# Nanobody design against a Parcubacteria DUF4304 domain-containing protein

The starting design was a nanobody that sat with its CDR3 along a strand near the N-terminus of its target, a DUF4304 domain-containing protein from the Parcubacteria group.

Target sequence: MTFRINNLNYNLTELVRRLGYRPIGYTPQNELNCVRPLGGDYPRFHIYLKEDPRIITFNIHLDQKKPSYEGTAAHAGDYESDAVKQEVEWLKKVIYESA

Starting nanobody, numbered sequentially along the chain: EVQLVESGGGLVQPGGSLTLSCAASGFTVSRYVMAWYRQAPGKKRELVAGIGLRGTPRYDDSVKGRFTISRDNAKNSVYLQMNSLRAEDTAVYYCAREPIFEDDDDYDVWGQGTLVTVSS

Co-folded model of the target and the binder:
């Protein structure tokens, strides 16, 4: 799932730490790669930030270990799942409040 | 109607100081990100300083330590204190209301600009 913010001269590392994410490096495409575990190693949210002079693009995924049964995480690898949508709403709220 | 009106520009010597003011009407400045931009002749408009909803300032590297952005919520106004002015600070300075998100629900608002000339 993707959303964009205007680049108001952010320090990307400071921004992601305020969002509760830990940077783990840059991709070959120069995107900042960050993770936020939800209690153990998995499940975790994974974000990529692409910084352009005017726009920062967030791409959010849920990295999920499949649970055993019963429909939980049936949307593993579904980037439009309810969990990813809720994370995006939360990220937007924190970005707005810390702006 | 939503409006921004800048004032305080003028001619100043290198090393001098000016205070720019931006009076807002039609909205509450503390509910938006407010910013100062400048545009020198033949150059692109560039961000100078911004102030967030909680009053946190941000600065372009070229003005850090010399310029201070502030907000007066009672007067619904934003200010730019410019110290140690240099010839390269010569520009038209614009006050702006910045959208945080690239969503359709927020839109930018601009003032008419105020000219700052730094000349020996």
């Amino acid at each position: 799932m993707t959303f964009r913010i205007n680049n108001l001269n952010y320090n990307l590392t400071e921004l992601v730490r305020r969002l509760g994410y830990r940077p783990i490096g840059y991709t070959p495409q120069n995107e900042l790669n960050c993770v936020r575990p939800l209690g153990g190693d998995y499940p975790r949210f994974h974000i990529y930030l692409k910084e352009d002079p005017r726009i920062i693009t967030f791409n959010i995924h849920l990295d999920q270990k499949k649970p055993s049964y019963e429909g939980t995480a049936a949307h593993a690898g579904d980037y439009e799942s309810d969990a990813v949508k809720q994370e995006v709403e939360w990220l937007k709220k924190v970005i707005y409040e810390s702006a | 109607e939503v409006q921004l009106v800048e004032s305080g520009g003028g001619l100043v010597q290198p090393g001098g100081s000016l205070t720019l003011s931006c009076a807002a009407s039609g909205f509450t400045v503390s509910r938006y990100v407010m910013a100062w931009y400048r545009q020198a002749p033949g150059k692109k408009r560039e961000l100078v300083a911004g102030i967030g909803l909680r009053g946190t300032p941000r600065y372009d590297d070229s003005v850090k330590g010399r310029f201070t952005i502030s907000r007066d919520n009672a007067k619904n106004s934003v200010y730019l204190q410019m110290n140690s002015l240099r010839a390269e600070d010569t520009a038209v300075y614009y006050c702006a209301r910045e959208p945080i998100f690239e969503d359709d629900d927020d839109y930018d608002v601009w003032g008419q600009g105020t000219l700052v000339t730094v000349s020996s």

Binder I100 and E102 paired their backbones with target N6 and R4, while binder F101 lay between target I5 and the helix residues K92, I95 and Y96. In CDR2, L53 met target Y96 and A99, and R58 rested on target Y10, close to the like charge of target R18. All structures and binding effects here were computed, and none was tested experimentally.

Step 1. Together, L53R and E102Y were predicted to boost binding greatly. Binder R53 kept the leucine's contacts and added a hydrogen bond to the backbone of target Y96. Binder Y102 preserved the strand pairing, lay across target I5, N6 and I55, and hydrogen-bonded to target R54. An aromatic ring may suit this partly nonpolar surface, but the pose also shifted, and neither change was tried alone. This design became the parent, the running best on which further changes were made.

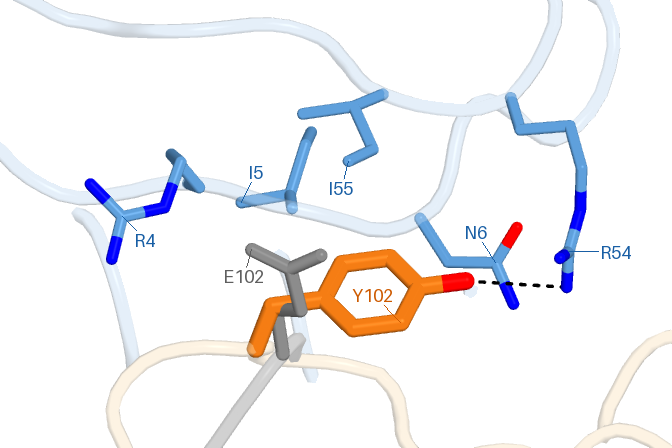
E102Y near target R4, I5, N6, R54 and I55, with the old side chain gray, the new one orange and target residues blue. Dashes in these pictures mark polar contacts in a single prediction; the discussion ignores those that don't recur across predictions.

Step 2. G52K, E98L and P99V gave a better predicted binder. Where glycine had only grazed target A99, binder K52 rested against it and hydrogen-bonded to the backbone of target S98. Binder L98 gave up the glutamate's hydrogen bond to target N6 and salt bridge to target R54, while V99 retained the proline's backbone bond to N6. Closer contact with the target's C-terminus may have contributed, though the credit could not be divided. All three changes were carried forward.

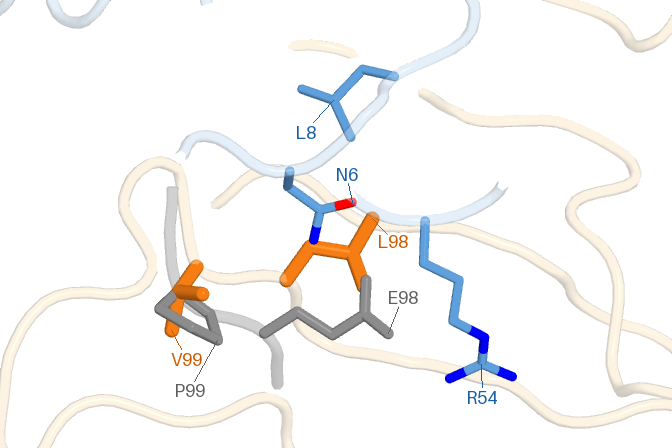
E98L and P99V beside target N6, L8 and R54.

Step 3. R58Y, in CDR2, was expected to help. The parent's arginine hardly reached the target's L8 and N9 loop, whereas tyrosine settled against both residues, probably because its flat ring offered a broader surface. Binder framework residues Y37 and L47 also gained contact with target R54 and N9, respectively. The change joined the parent.

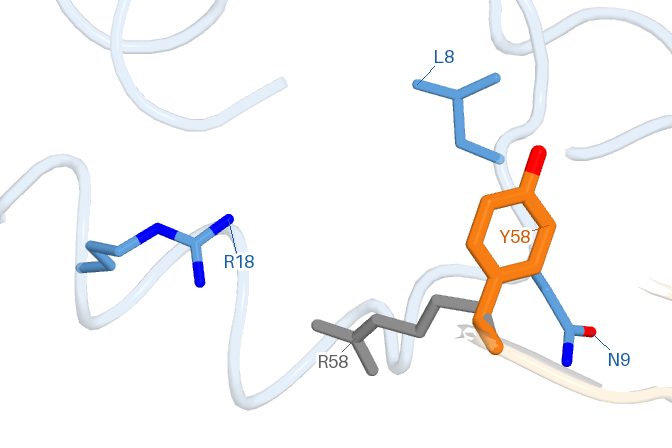
R58Y with target L8, N9 and R18.

Step 4. Combining Y58K with I100W was predicted to be very harmful. No reliable pose emerged, so the new contacts were unknown. Lysine removed the ring that had covered target L8 and N9, and tryptophan may have been too bulky for the isoleucine's place against target Y96 and A99. The parent was retained.

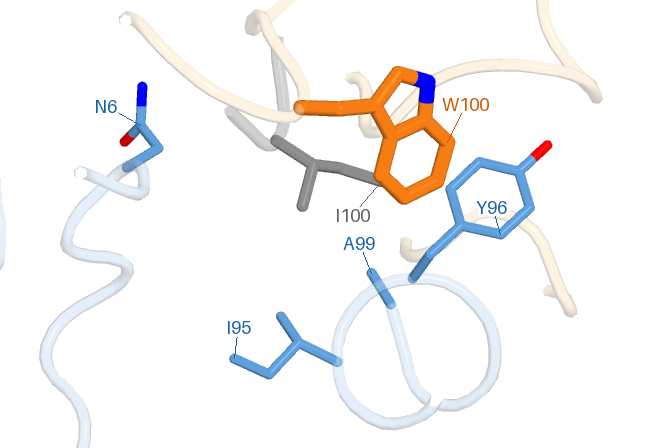
I100W with target N6, I95, Y96 and A99.

Step 5. Y58G and Y59S made a poorer predicted binder and were dropped. Neither new residue held a steady contact with the target. Position 58 no longer covered target L8 and N9, and position 59 lost its backbone hydrogen bond to N9. Removing both rings may have loosened this stretch of CDR2.

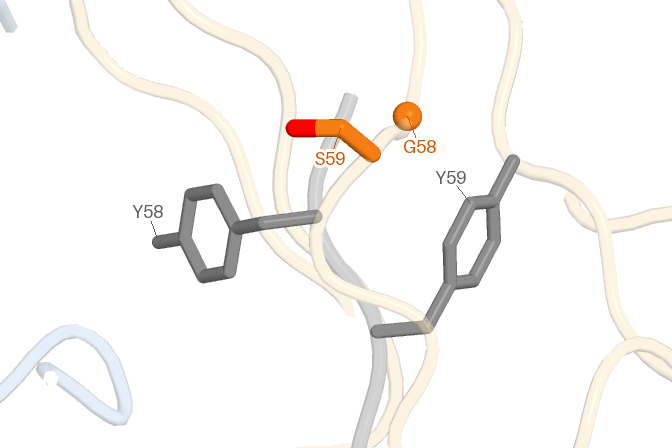
Y58G and Y59S, with the old binder laid onto the new pose and no target residue close enough to draw.

Step 6. R53L and Y58R, both returns to starting residues, were predicted to diminish binding sharply. Leucine still touched target Y96 but lost the arginine's hydrogen bonds to it. Binder R58 bonded to the backbone of target L8 and N9, yet no longer packed against L8. The loss exceeded the gain from R58Y in step 3, suggesting that position 53 mattered too. Neither reversion was kept.

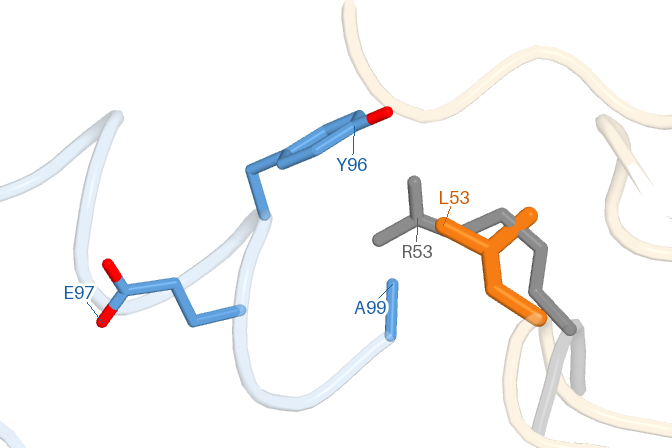
R53L beside target Y96, E97 and A99.

Step 7. V99N with I100W was expected to hurt badly, and the parent stood. Both old residues had hydrogen-bonded to target N6 through their backbones, but the variant could not be placed on the target with confidence. This echoed step 4 and cast suspicion on the shared tryptophan, although each design carried another change.

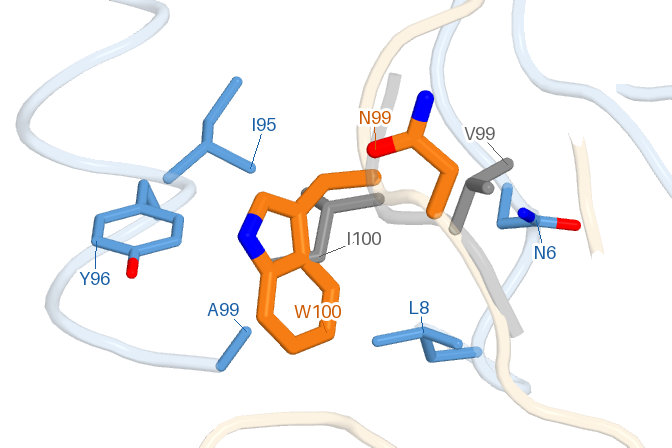
V99N and I100W with target N6, L8, I95, Y96 and A99.

Step 8. The CDR3 changes V99A, I100V and Y102I were predicted to diminish binding. The backbone bonds to target N6 and R4 survived, and binder V100 still reached target Y96 and A99. Binder I102 gained packing against target R4 but lost the tyrosine's contact with target I55 and its hydrogen bond to N6. Elsewhere, binder D104 formed a salt bridge with target K92, while binder Y37 and D103 parted from target R54 and F3. The changes were discarded.

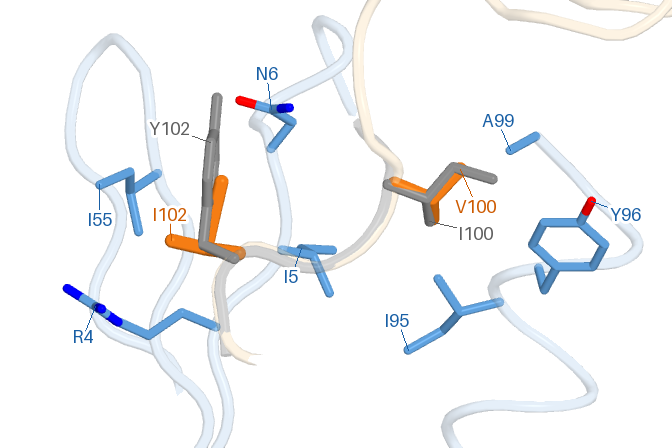
Y102I and I100V among target R4, I5, N6, I55, I95, Y96 and A99.

Step 9. V99A, I100V and Y102V produced a much poorer predicted binder than the parent and were not kept. The strand pairing again held, and again the tyrosine's hydrogen bond to target N6 disappeared. Only position 102 differed from step 8, and valine there even retained contact with target I55, so the contacts did not explain the larger drop.

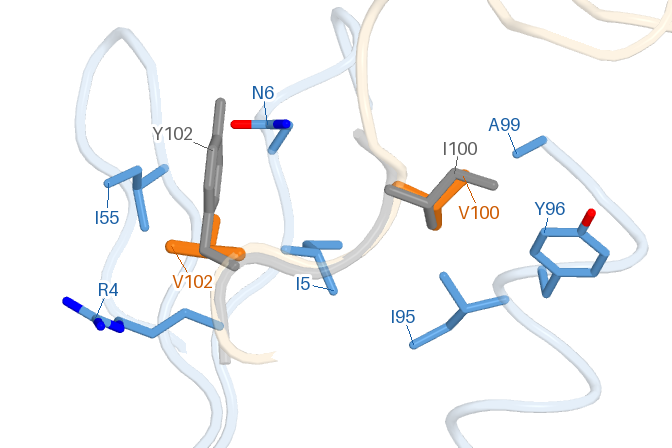
Y102V and I100V among target R4, I5, N6, I55, I95, Y96 and A99.

Step 10. On its own, I100Q was predicted to be harmful. Glutamine kept the pairing with target N6 and added a hydrogen bond to the backbone of target I95, but both it and binder V33 lost touch with target A99. The new bond apparently did not make up for the lost nonpolar packing, and isoleucine stayed.

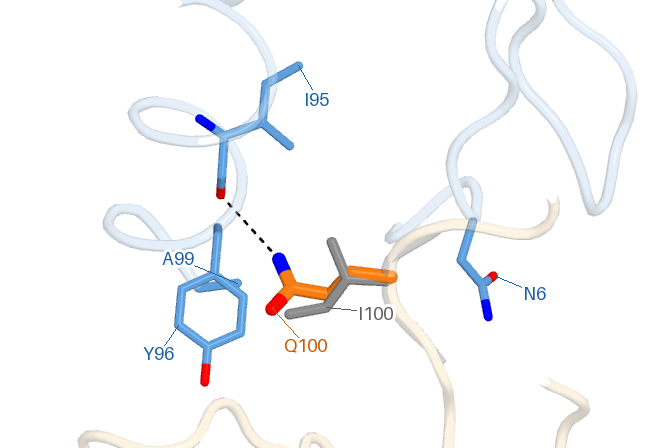
I100Q with target N6, I95, Y96 and A99.

Step 11. V99A, Y102V and Y107R were expected to hurt considerably and were set aside. Binder A99 kept its backbone bond to target N6, and V102 lay along the target strand without the tyrosine's hydrogen bond to N6. Position 107 had no stable target contact before or after. As in steps 8 and 9, V99A accompanied a loss, though its own contacts offered no reason.

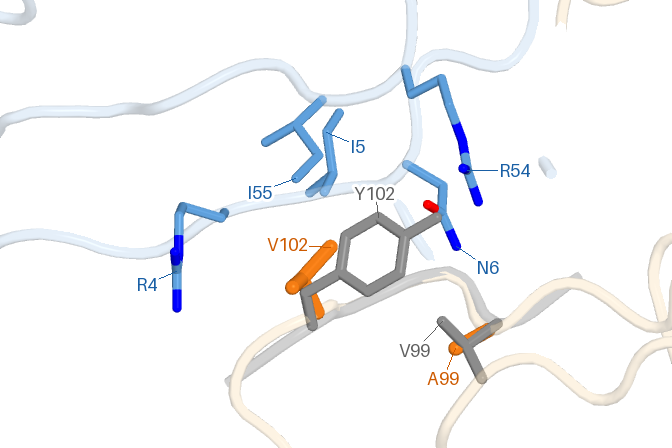
Y102V and V99A near target R4, I5, N6, R54 and I55.

Step 12. R53K plus D108I was predicted to diminish binding greatly. Lysine kept the positive charge and the bond to the backbone of target Y96, but lost the arginine's other hydrogen bonds to target Y96 and A99. Isoleucine removed the aspartate's hydrogen bond to target N6 and its salt bridge with target R54. Either set of polar contacts could have accounted for the drop, and the parent was unchanged.

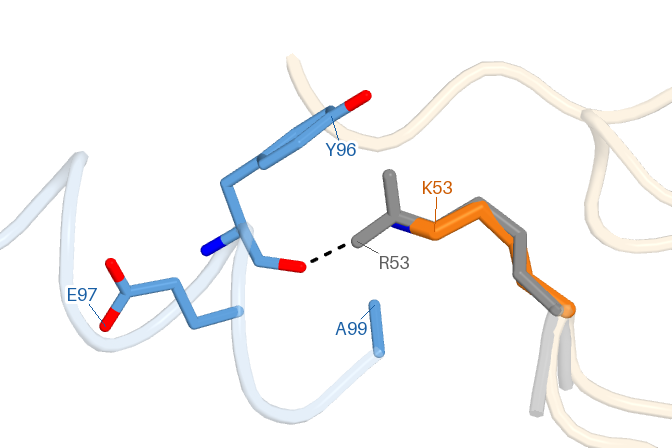
R53K beside target Y96, E97 and A99.

Step 13. The binder changes R54M and D103N were predicted to be harmless, with no clear gain, and were not adopted. Binder R54 had only brushed target E97, so methionine had little to lose. Asparagine gave up the aspartate's contacts with target F3 and R4, including a salt bridge to R4, which suggested that these were dispensable.

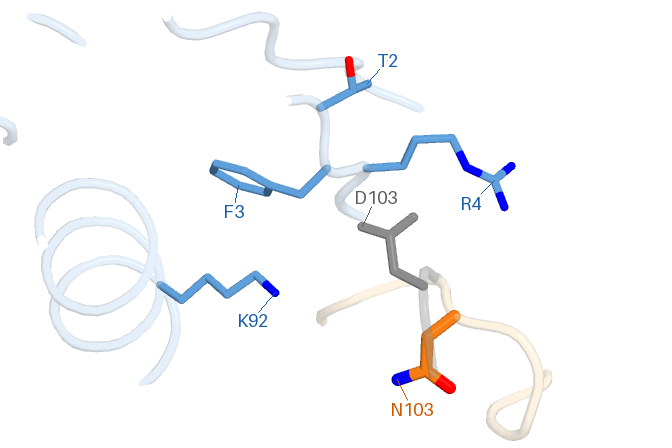
D103N with target T2, F3, R4 and K92.

Step 14. With R53T, Y102H and D108Y, the design was a far poorer predicted binder and was abandoned. Its pose was too uncertain to assign contacts. Threonine was presumably too short to reproduce the arginine's bonds to target Y96 and A99, and tyrosine at 108 had no charge to pair with target R54. The effect of histidine on the contact with target I5, N6 and I55 could not be separated out.

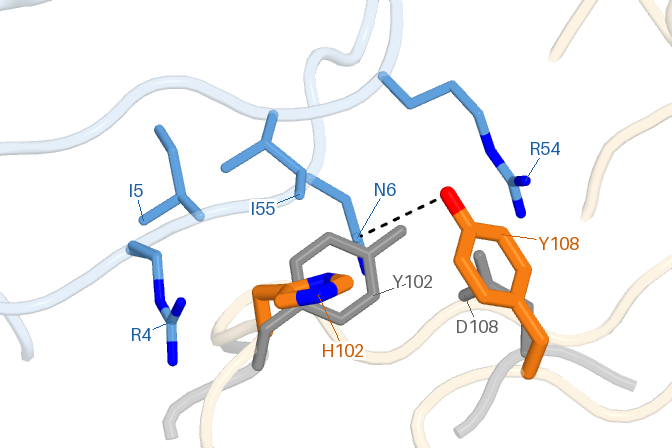
Y102H and D108Y near target R4, I5, N6, R54 and I55.

Step 15. Y58F, I100V and Y102V were expected to make little difference, so the parent remained. Phenylalanine still covered target L8, though not N9, and both valines maintained the strand pairing and nonpolar contacts. The same valines had fared much worse alongside V99A in step 9. That pointed to the alanine as the liability, although a compensating benefit from Y58F was also possible.

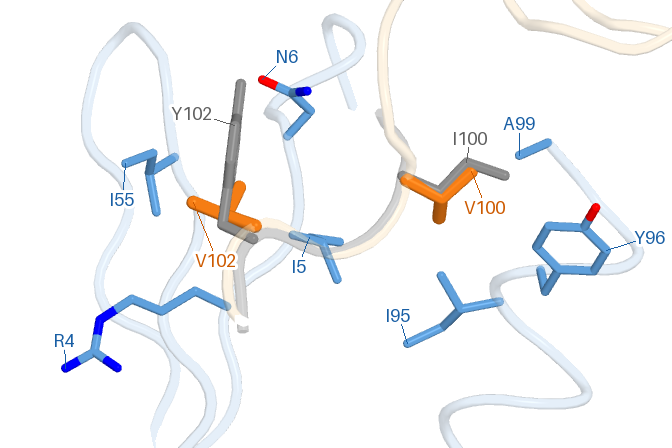
Y102V and I100V with target R4, I5, N6, I55, I95, Y96 and A99.

Step 16. L98E, F101N and D103R were predicted to be very harmful and were rejected. Binder F101 had bridged target I5, K92, I95 and Y96, whereas asparagine reached only K92. Binder R103 lost the aspartate's contacts with target F3 and R4, while E98 regained its bonds to target N6 and R54. Since the D103 contacts had seemed dispensable in step 13, losing the ring was a likely cause, though the other changes may have added to it.

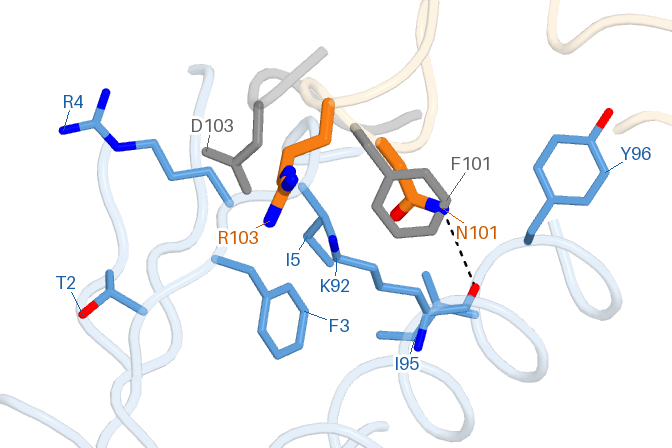
F101N and D103R among target T2, F3, R4, I5, K92, I95 and Y96.

The best design was the parent formed in step 3, a far better predicted binder than the start. It carried G52K, L53R, R58Y, E98L, P99V and E102Y.

Final sequence: EVQLVESGGGLVQPGGSLTLSCAASGFTVSRYVMAWYRQAPGKKRELVAGIKRRGTPYYDDSVKGRFTISRDNAKNSVYLQMNSLRAEDTAVYYCARLVIFYDDDDYDVWGQGTLVTVSS

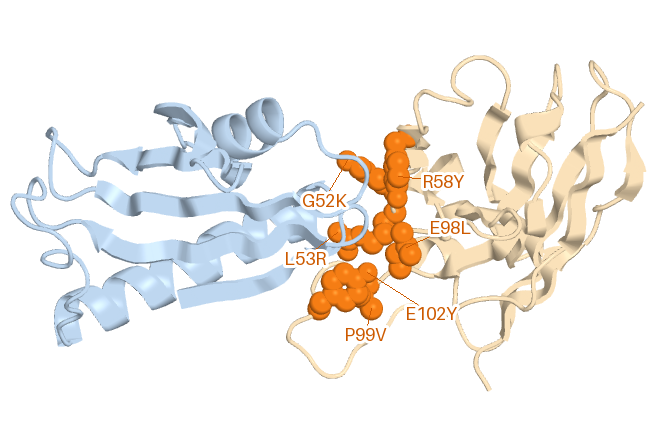
The final complex, with the target pale blue, the binder pale orange and side chains that differ from the start as orange spheres.

The predictions favored a CDR3 that paired its backbone with target R4 and N6 and placed nonpolar side chains between that strand and the C-terminal helix. On the binder, this meant valine at 99, isoleucine at 100 and phenylalanine at 101, followed by tyrosine at 102 over target I5 and I55. Valines at 100 and 102 were tolerated in a design with V99 and F58. The predictions also favored an aromatic ring at 58 against target L8, arginine at 53 bonding to target Y96 and A99, and aspartate at 108 facing target N6 and R54. Only positions 58 and 100 were changed singly, so the other preferences were less certain.

The predictions argued against glutamine at 100 and against combinations that put tryptophan there, put alanine or asparagine at 99, removed the ring at 58 or 101, or replaced binder R53 and D108. An added hydrogen bond or salt bridge did not rescue predicted binding when packing against target L8 or the C-terminal helix region was lost.